Q: The target is a nuclear transport factor 2 family protein from Actinomycetes: MDTYSVIRDAELALLSPAVRGDADRLRALLHPEFVEIGRSGRRWTREEILGALVNEESSETPTVDDWQFTDLADGLTLVTYLIRGDERDSRHSSLWDTSTGAPVMRFHQGTVVAGRHPASGSRHSGRSTGPFESG

The starting minibinder is: MLETFKEIIKSSPSKEEALRKIRRELAPYFSEETLNKIMEKLKSKPVEELEEILRQVIEYMDKSSFSNLIIPEEFFQ

Predicted complex (target, then binder):
């Protein structure tokens, strides 16, 4: 299993209900100086994330797409991906530190994809039949 | 974000104009269908209740990016 597959599995574990309900597992995946910027712009410390995720009702693991990996330095990888959501898609960026042997996330940010439609936009190819067109 | 909504409610000349601005602020975060449900709830309530309803919407929005952005159905009932 290559380094990117290890990092991808670790990222998906953070998105899974099983890991989010286990504080020891979350701590193992988050660097002591971990920071997240949330969708509202709120800055979250590692302790705040641990408290929020452990207390949250379990949600289904989301569909994740469009993975990209970039080596920024030895043992430091930038990861971006798209979460497909029922409300809105979101783009996510994470920094992973593997310099100590195990993958540890140093930074995470999710940004709502404004103006993006679930089916690549509203195409009006001759479908306008009346005032009750539901989206 | 709550401060923005408070300013909109206070400074708008009518409830209709306040709701129009509130809709614009919420639109990036929700599908049209969910946004319509939120706006229906706000429209059906007196001005004095809008801030509390918006506070609840913001609580769902102000979650970690690891969490899904979703408003439970109970909120709309």
């Amino acid at each position: 299993m290559d380094t990117y597959s290890v990092i991808r599995d670790a990222e998906l574990a953070l998105l899974s209900p099983a890991v989010r309900g286990d504080a020891d597992r979350l701590r193992a995946l988050l660097h002591p100086e971990f920071v997240e910027i949330g969708r509202s712009g709120r800055r979250w410390t590692r302790e705040e994330i641990l408290g929020a995720l452990v207390n949250e009702e379990s949600s289904e693991t989301p569909t994740v797409d469009d993975w990209q990996f970039t080596d920024l330095a030895d043992g430091l990888t930038l990861v971006t991906y798209l979460i497909r959501g029922d409300e809105r898609d979101s783009r996510h960026s994470s920094l992973w530190d593997t310099s100590t042997g195990a993958p540890v996330m140093r930074f995470h940010q999710g940004t709502v994809v404004a103006g993006r439609h679930p089916a690549s936009g509203s195409r009006h190819s001759g479908r306008s039949t009346g005032p009750f067109e539901s989206g | 974000m709550l401060e923005t909504f408070k300013e909109i409610i206070k400074s708008s000349p009518s409830k209709e104009e306040a709701l129009r601005k509130i809709r614009r602020e919420l639109a990036p975060y929700f599908s049209e269908e969910t946004l319509n449900k939120i706006m229906e709830k706000l429209k059906s309530k007196p001005v004095e209740e809008l801030e509390e309803i918006l506070r609840q919407v913001i609580e769902y929005m102000d979650k970690s990016s690891f969490s899904n952005l979703i408003i439970p159905e109970e909120f709309f009932q």

How does it sit?

A: The binder's Ala27, Phe30, Ser31 and Thr34 meet the target loop at Glu87 and Arg88. Its Asp62 to Ser67 stretch lies near target Glu36, Arg39 and Ser40. All structures and binding effects here are computed, with nothing measured.

Q: The first candidate is Phe30Tyr, at a loop residue touching target Glu87 and Arg88. What happens?

A: Expected binding is about the same, so the starting design remains the template. Tyrosine repeats both contacts, and its hydroxyl finds no partner.

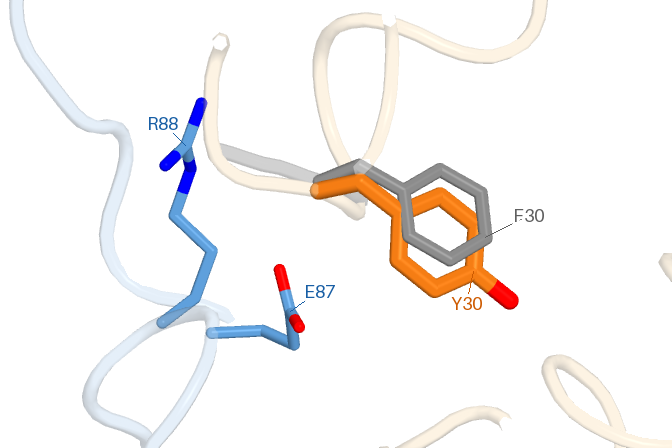
Phe30Tyr beside target Glu87 and Arg88, with the old side chain gray, the new orange and target residues blue. These views use one predicted model apiece and draw its polar contacts as dashes; the text goes by what most predictions agree on, which may be fewer bonds.

Q: And Ser31Asn, where serine hydrogen-bonds to target Glu87?

A: No real difference is expected, and the template stays. Asparagine keeps the backbone bond to Glu87 and reaches the target's Asp86 backbone, apparently an even trade.

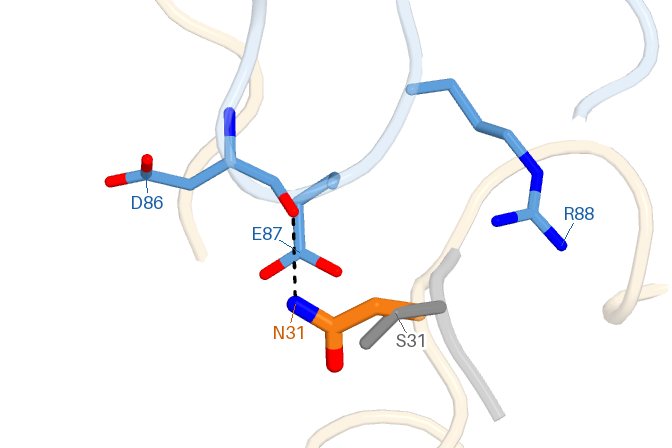
Ser31Asn with target Asp86, Glu87 and Arg88.

Q: What about Phe66Arg with Leu69Ala? The phenylalanine nestles against target Leu14, Phe34 and Leu53, while the leucine grazes Arg39 and Glu87.

A: This should bind about as well, leaving the template unchanged. The binder shifts, Arg66 bonds through its backbone to target Arg39, and Ala69 has no steady partner. New contacts from binder Tyr29 and Met61 may offset the lost packing.

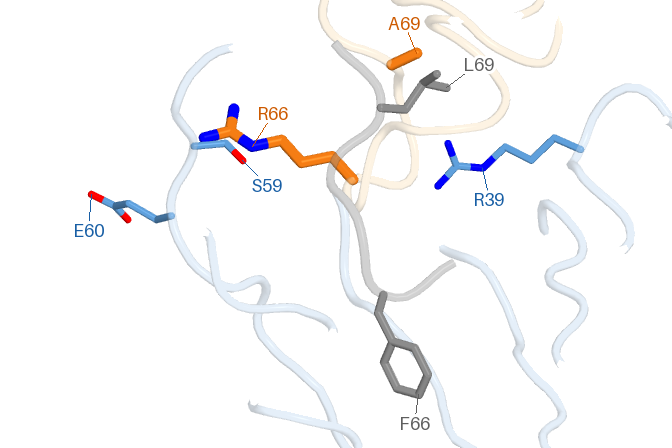
Phe66Arg and Leu69Ala near target Arg39 and Ser59.

Q: Next come Phe30Trp, Lys63Thr and Ser65Thr. Phe30 touches target Glu87, Lys63 skims Trp44, and Ser65 bonds to Glu36.

A: Predicted binding holds level, and none is kept. Trp30 mimics phenylalanine. In a shifted pose, Thr63 reaches target Ala52 and Leu53 and Thr65 meets His108, but binder Ser64 and Phe66 lose contacts, perhaps cancelling the gains.

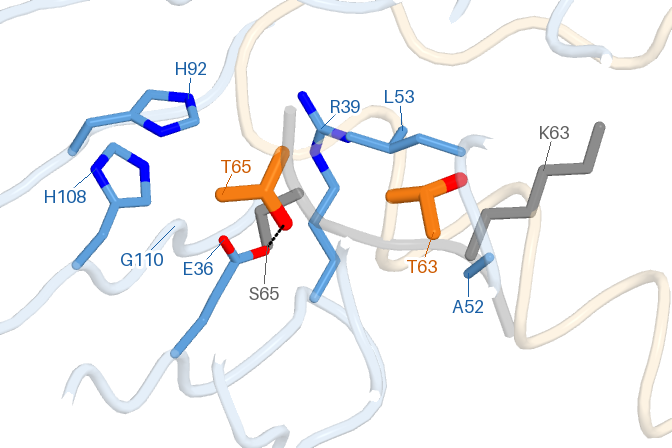
Ser65Thr and Lys63Thr with target Glu36, Leu53 and His108.

Q: What if Lys63Val and Phe66Gly replace that loosely placed lysine and well-packed ring?

A: The candidate is expected to be a stronger binder and becomes the template. The pose moves, seating Val63 against target Trp44, Ala52 and Leu53, while binder Asp62 bonds to Trp44. Gly66 makes little contact. Valine plausibly suits this hydrophobic patch, and glycine may let the loop settle, though their effects cannot be separated.

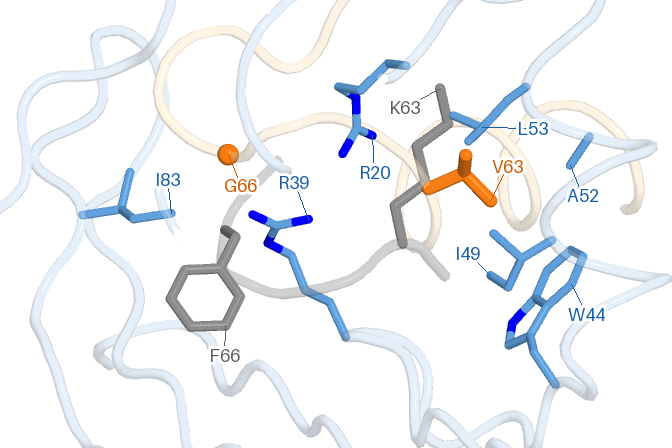
Phe66Gly and Lys63Val with target Trp44, Ala52 and Leu53.

Q: Now Ser31Arg, Ser67Gly and Asn68Gln? Ser31 bonds to target Glu87, Ser67 to the Asp86 backbone, and Asn68 brushes Asp86.

A: A stronger binder is expected, and all three enter the template. After another shift, Arg31 lies along target Glu87, Gly67 bonds through its backbone to Arg39, and Gln68 rests on the target's Pro62. A more pliable loop may help.

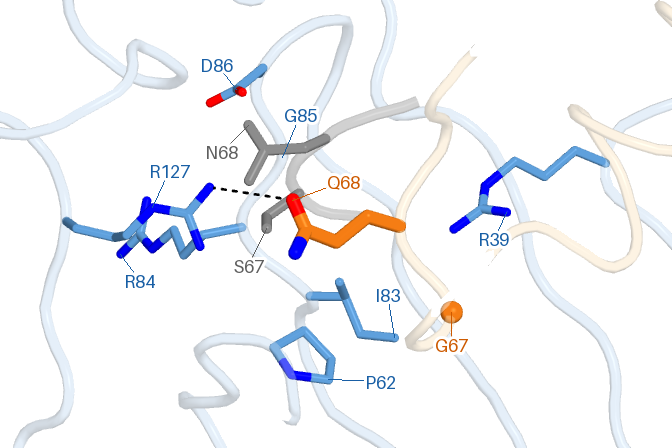
Ser67Gly and Asn68Gln near target Arg39, Pro62 and Asp86.

Q: How about Glu59Phe, Val63Tyr and Gln68Tyr? Glu59, in the fourth helix, grazes target Trp44, Val63 fills the hydrophobic patch, and Gln68 touches Pro62.

A: That is expected to be a much weaker binder, so it is dropped. Phe59 and Tyr68 find packing partners, but Tyr63 leaves the patch, suggesting its ring is too large.

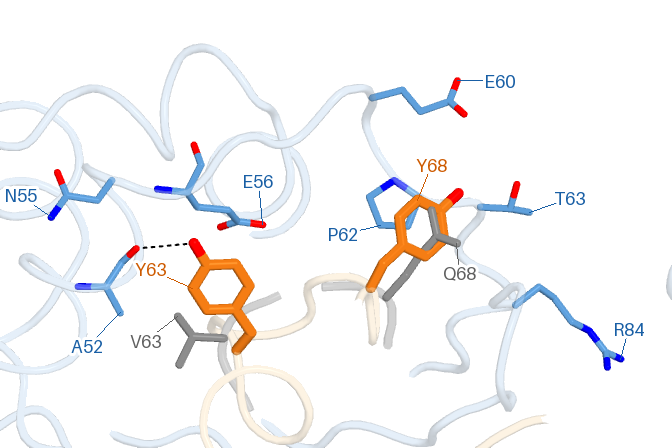
Val63Tyr and Gln68Tyr near target Ala52, Glu56 and Pro62.

Q: And Leu69Ile alone, where leucine now lies against target Arg39 and Glu87?

A: The prediction is a stronger binder, and it becomes the template. Isoleucine keeps both partners, while binder Gln68 gains a bond to the target's Asp86 backbone. Branching near the main chain may steady the loop.

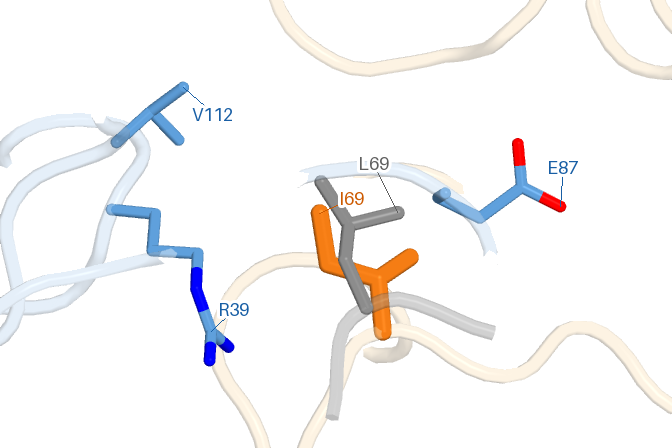
Leu69Ile with target Arg39, Glu87 and Val112.

Q: What of Lys45Arg with Ile70Lys? Lys45 has no steady partner, and Ile70 only brushes target Ser59.

A: Far weaker binding is expected, and the template stands. No reliable pose emerges, which such sparse original contacts cannot explain.

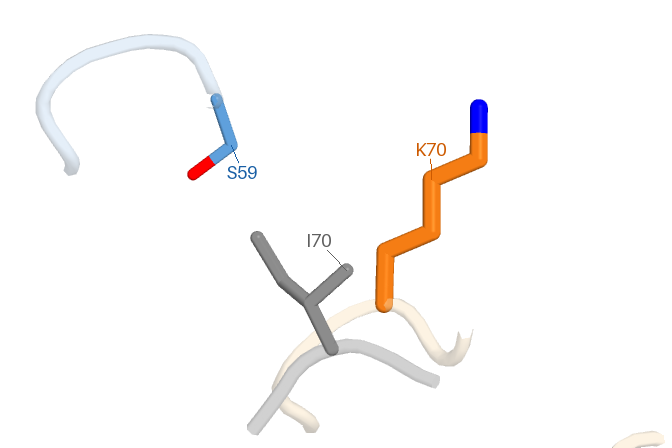
Ile70Lys beside target Ser59.

Q: Then Met1His, Tyr29Lys and Gln68Lys? Met1 touches target Ser40, Tyr29 covers Arg39 and Val112, and Gln68 meets Gly85 and Asp86.

A: This one is set aside as a much weaker predicted binder. His1 bonds to target Ser40 and Lys68 forms a salt bridge with Asp86, but Lys29 loses Arg39. Putting a positive charge near that arginine may be costly.

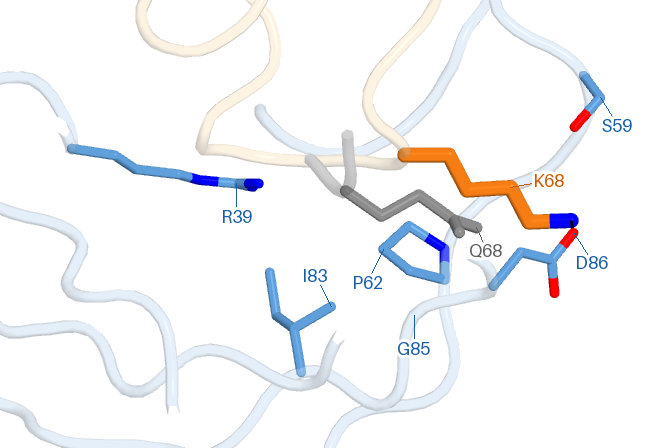
Gln68Lys with target Gly85 and Asp86.

Q: Consider Ala27Gln, Asp62Tyr and Ile70Glu. Ala27's backbone bonds to target Arg88, Asp62 bonds to Arg39, Ser40 and Trp44, and Ile70 skims Ser59.

A: Expected binding falls sharply, so the template is retained. The binder cannot be placed with confidence. Tyrosine probably cannot reproduce aspartate's compact hydrogen-bond network, though the other changes may contribute.

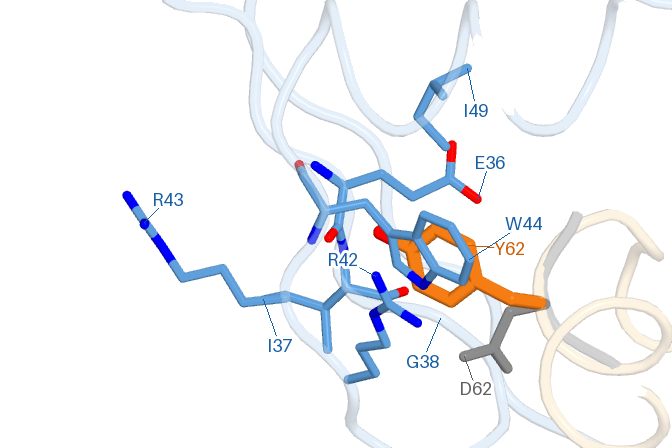
Asp62Tyr near target Gly38, Arg42 and Trp44.

Q: And Val63Thr with Ser65Phe? Valine contacts target Ala52 and Leu53, while serine is just within reach of Glu36.

A: A far weaker binder is expected, with no dependable pose, and neither is kept. Thr63 was tolerated in an earlier setting, so crowding by Phe65 seems the likelier cause.

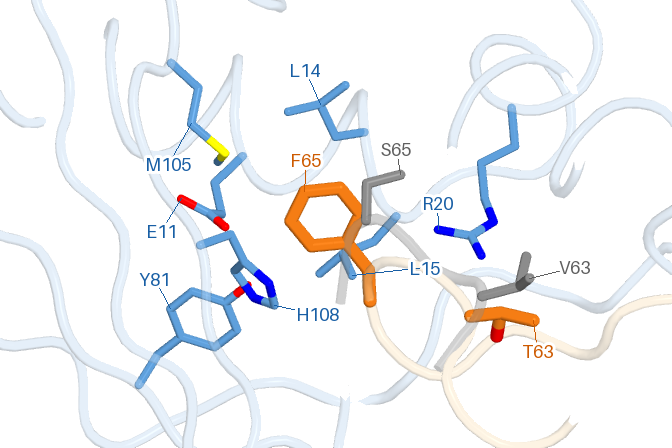
Ser65Phe and Val63Thr near target Leu14, Arg20 and His108.

Q: What about Tyr29Glu, Glu59Lys and Asp62Asn? Tyr29 lies on target Arg39 and Val112, Glu59 on Trp44 and Ala52, and Asp62 holds its network.

A: The template stays, since this is expected to be a much weaker binder. Its placement is uncertain. Losing either the ring or aspartate's charge could be responsible.

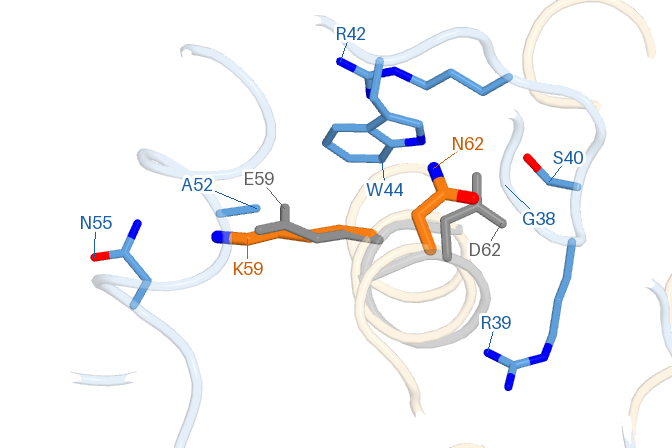
Asp62Asn and Glu59Lys near target Ser40, Trp44 and Ala52.

Q: Suppose three side chains shorten, through Arg31Ser, Glu59Asp and Gln68Asn. Arg31 now forms a salt bridge with target Glu87, Glu59 leans on Trp44 and Ala52, and Gln68 bonds to Asp86.

A: Predicted binding is far weaker, and the candidate is discarded. Ser31 loses the bridge and packing, Asp59 trades target Ala52 for a bridge to Arg42, and Asn68 keeps its contacts. Reduced packing may matter, but hardly explains so large a drop.

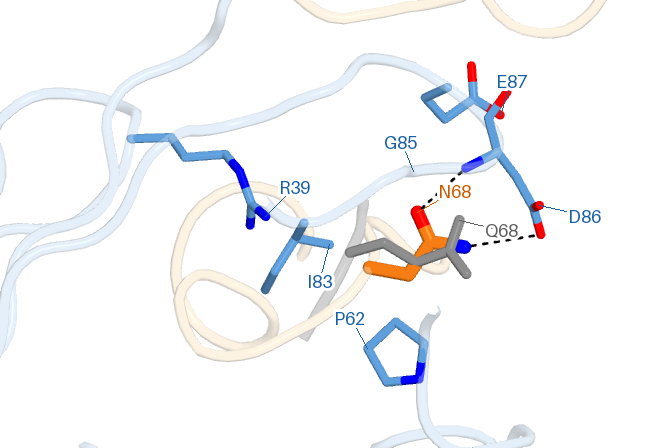
Gln68Asn with target Gly85 and Asp86.

Q: And Pro28Asp, Val63Leu and Gln68Trp? Pro28's backbone bonds to target Arg88, Val63 sits on Ala52 and Leu53, and Gln68 adjoins Gly85.

A: It is expected to be a much weaker binder and goes no further. No pose is trustworthy. Leucine or tryptophan may crowd the interface, or removing proline may alter the second helix.

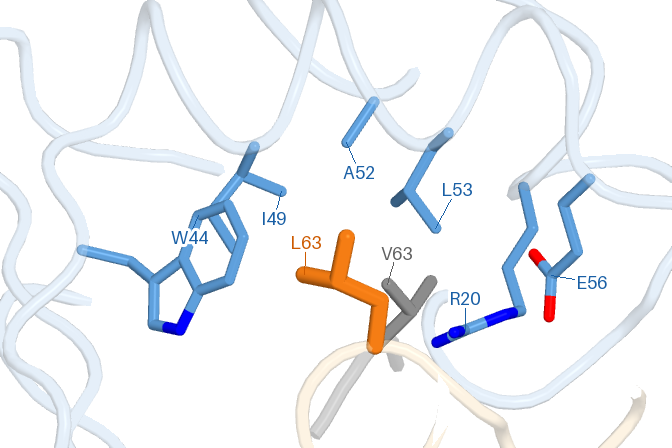
Val63Leu near target Trp44, Ala52 and Leu53.

Q: What do Arg31Gln, Ile70Lys and Glu74Ser do? Arg31 pairs with target Glu87, Ile70 grazes Ser59, and Glu74 lies near the like-charged Glu57.

A: Together they give an expected stronger binder, the new template. Gln31 hydrogen-bonds to the target's Glu87 backbone, Lys70 rests against Ser59, and Ser74 bonds to Glu57. Relieving repulsion plausibly helps. Evidently the position 31 salt bridge is dispensable, and Lys70 is acceptable in this setting.

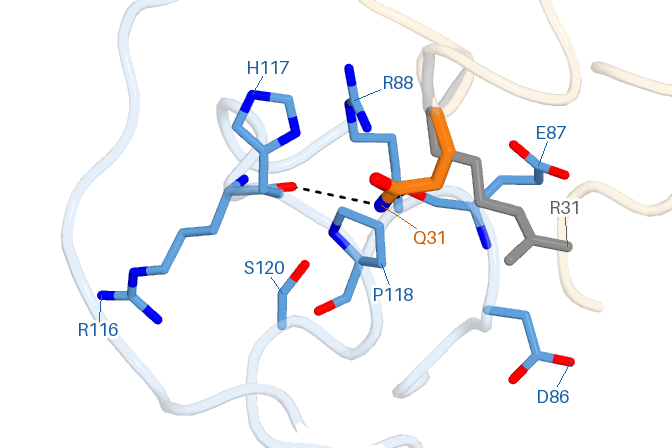
Arg31Gln with target Asp86, Glu87 and Arg88.

Q: And Glu59Lys alone, where glutamate lies against target Trp44 and Ala52?

A: Expected binding barely moves, so the template stays. Lysine touches the same pair, suggesting that reach matters more than charge. That points toward Tyr29Glu or Asp62Asn in the earlier triple change.

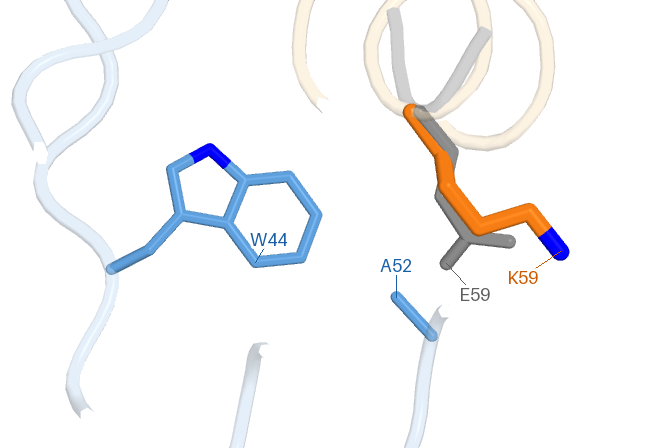
Glu59Lys beside target Trp44 and Ala52.

Q: Which design is best overall?

A: The current template, expected to be a far stronger binder than the start, with a confidently predicted interface. It carries Ser31Gln, Lys63Val, Phe66Gly, Ser67Gly, Asn68Gln, Leu69Ile, Ile70Lys and Glu74Ser.

Its sequence is: MLETFKEIIKSSPSKEEALRKIRRELAPYFQEETLNKIMEKLKSKPVEELEEILRQVIEYMDVSSGGQIKIPESFFQ

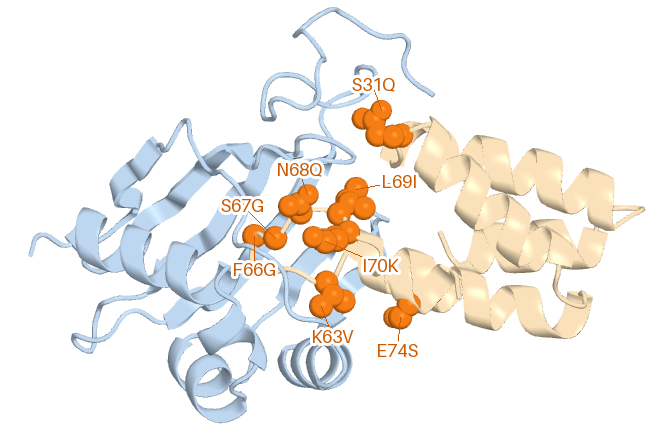
The final complex, with the target pale blue, the binder pale orange and changed side chains as orange spheres.

Q: What does this target want from a binder?

A: The predictions favor binder Asp62 hydrogen-bonding to target Arg39, Ser40 and Trp44, beside a compact, hydrophobic Val63 against Trp44, Ala52 and Leu53. They favor a small residue at 65, glycines at 66 and 67, glutamine at 68 and isoleucine at 69, the only gain traced to a single change.

Binder residues 27 to 31 hold target Glu87 and Arg88 largely through backbone bonds, with an aromatic at 30 and a long polar side chain at 31. Tyr29 covers target Val112. Position 59 accepts a long side chain of either charge, while Lys70 and a neutral Ser74 suit the target loop at Glu57 and Ser59.

The predictions argue against replacing Asp62, putting a charge at 29, or adding bulk at 63, 65 or 68, although each warning rests on changes made in combination.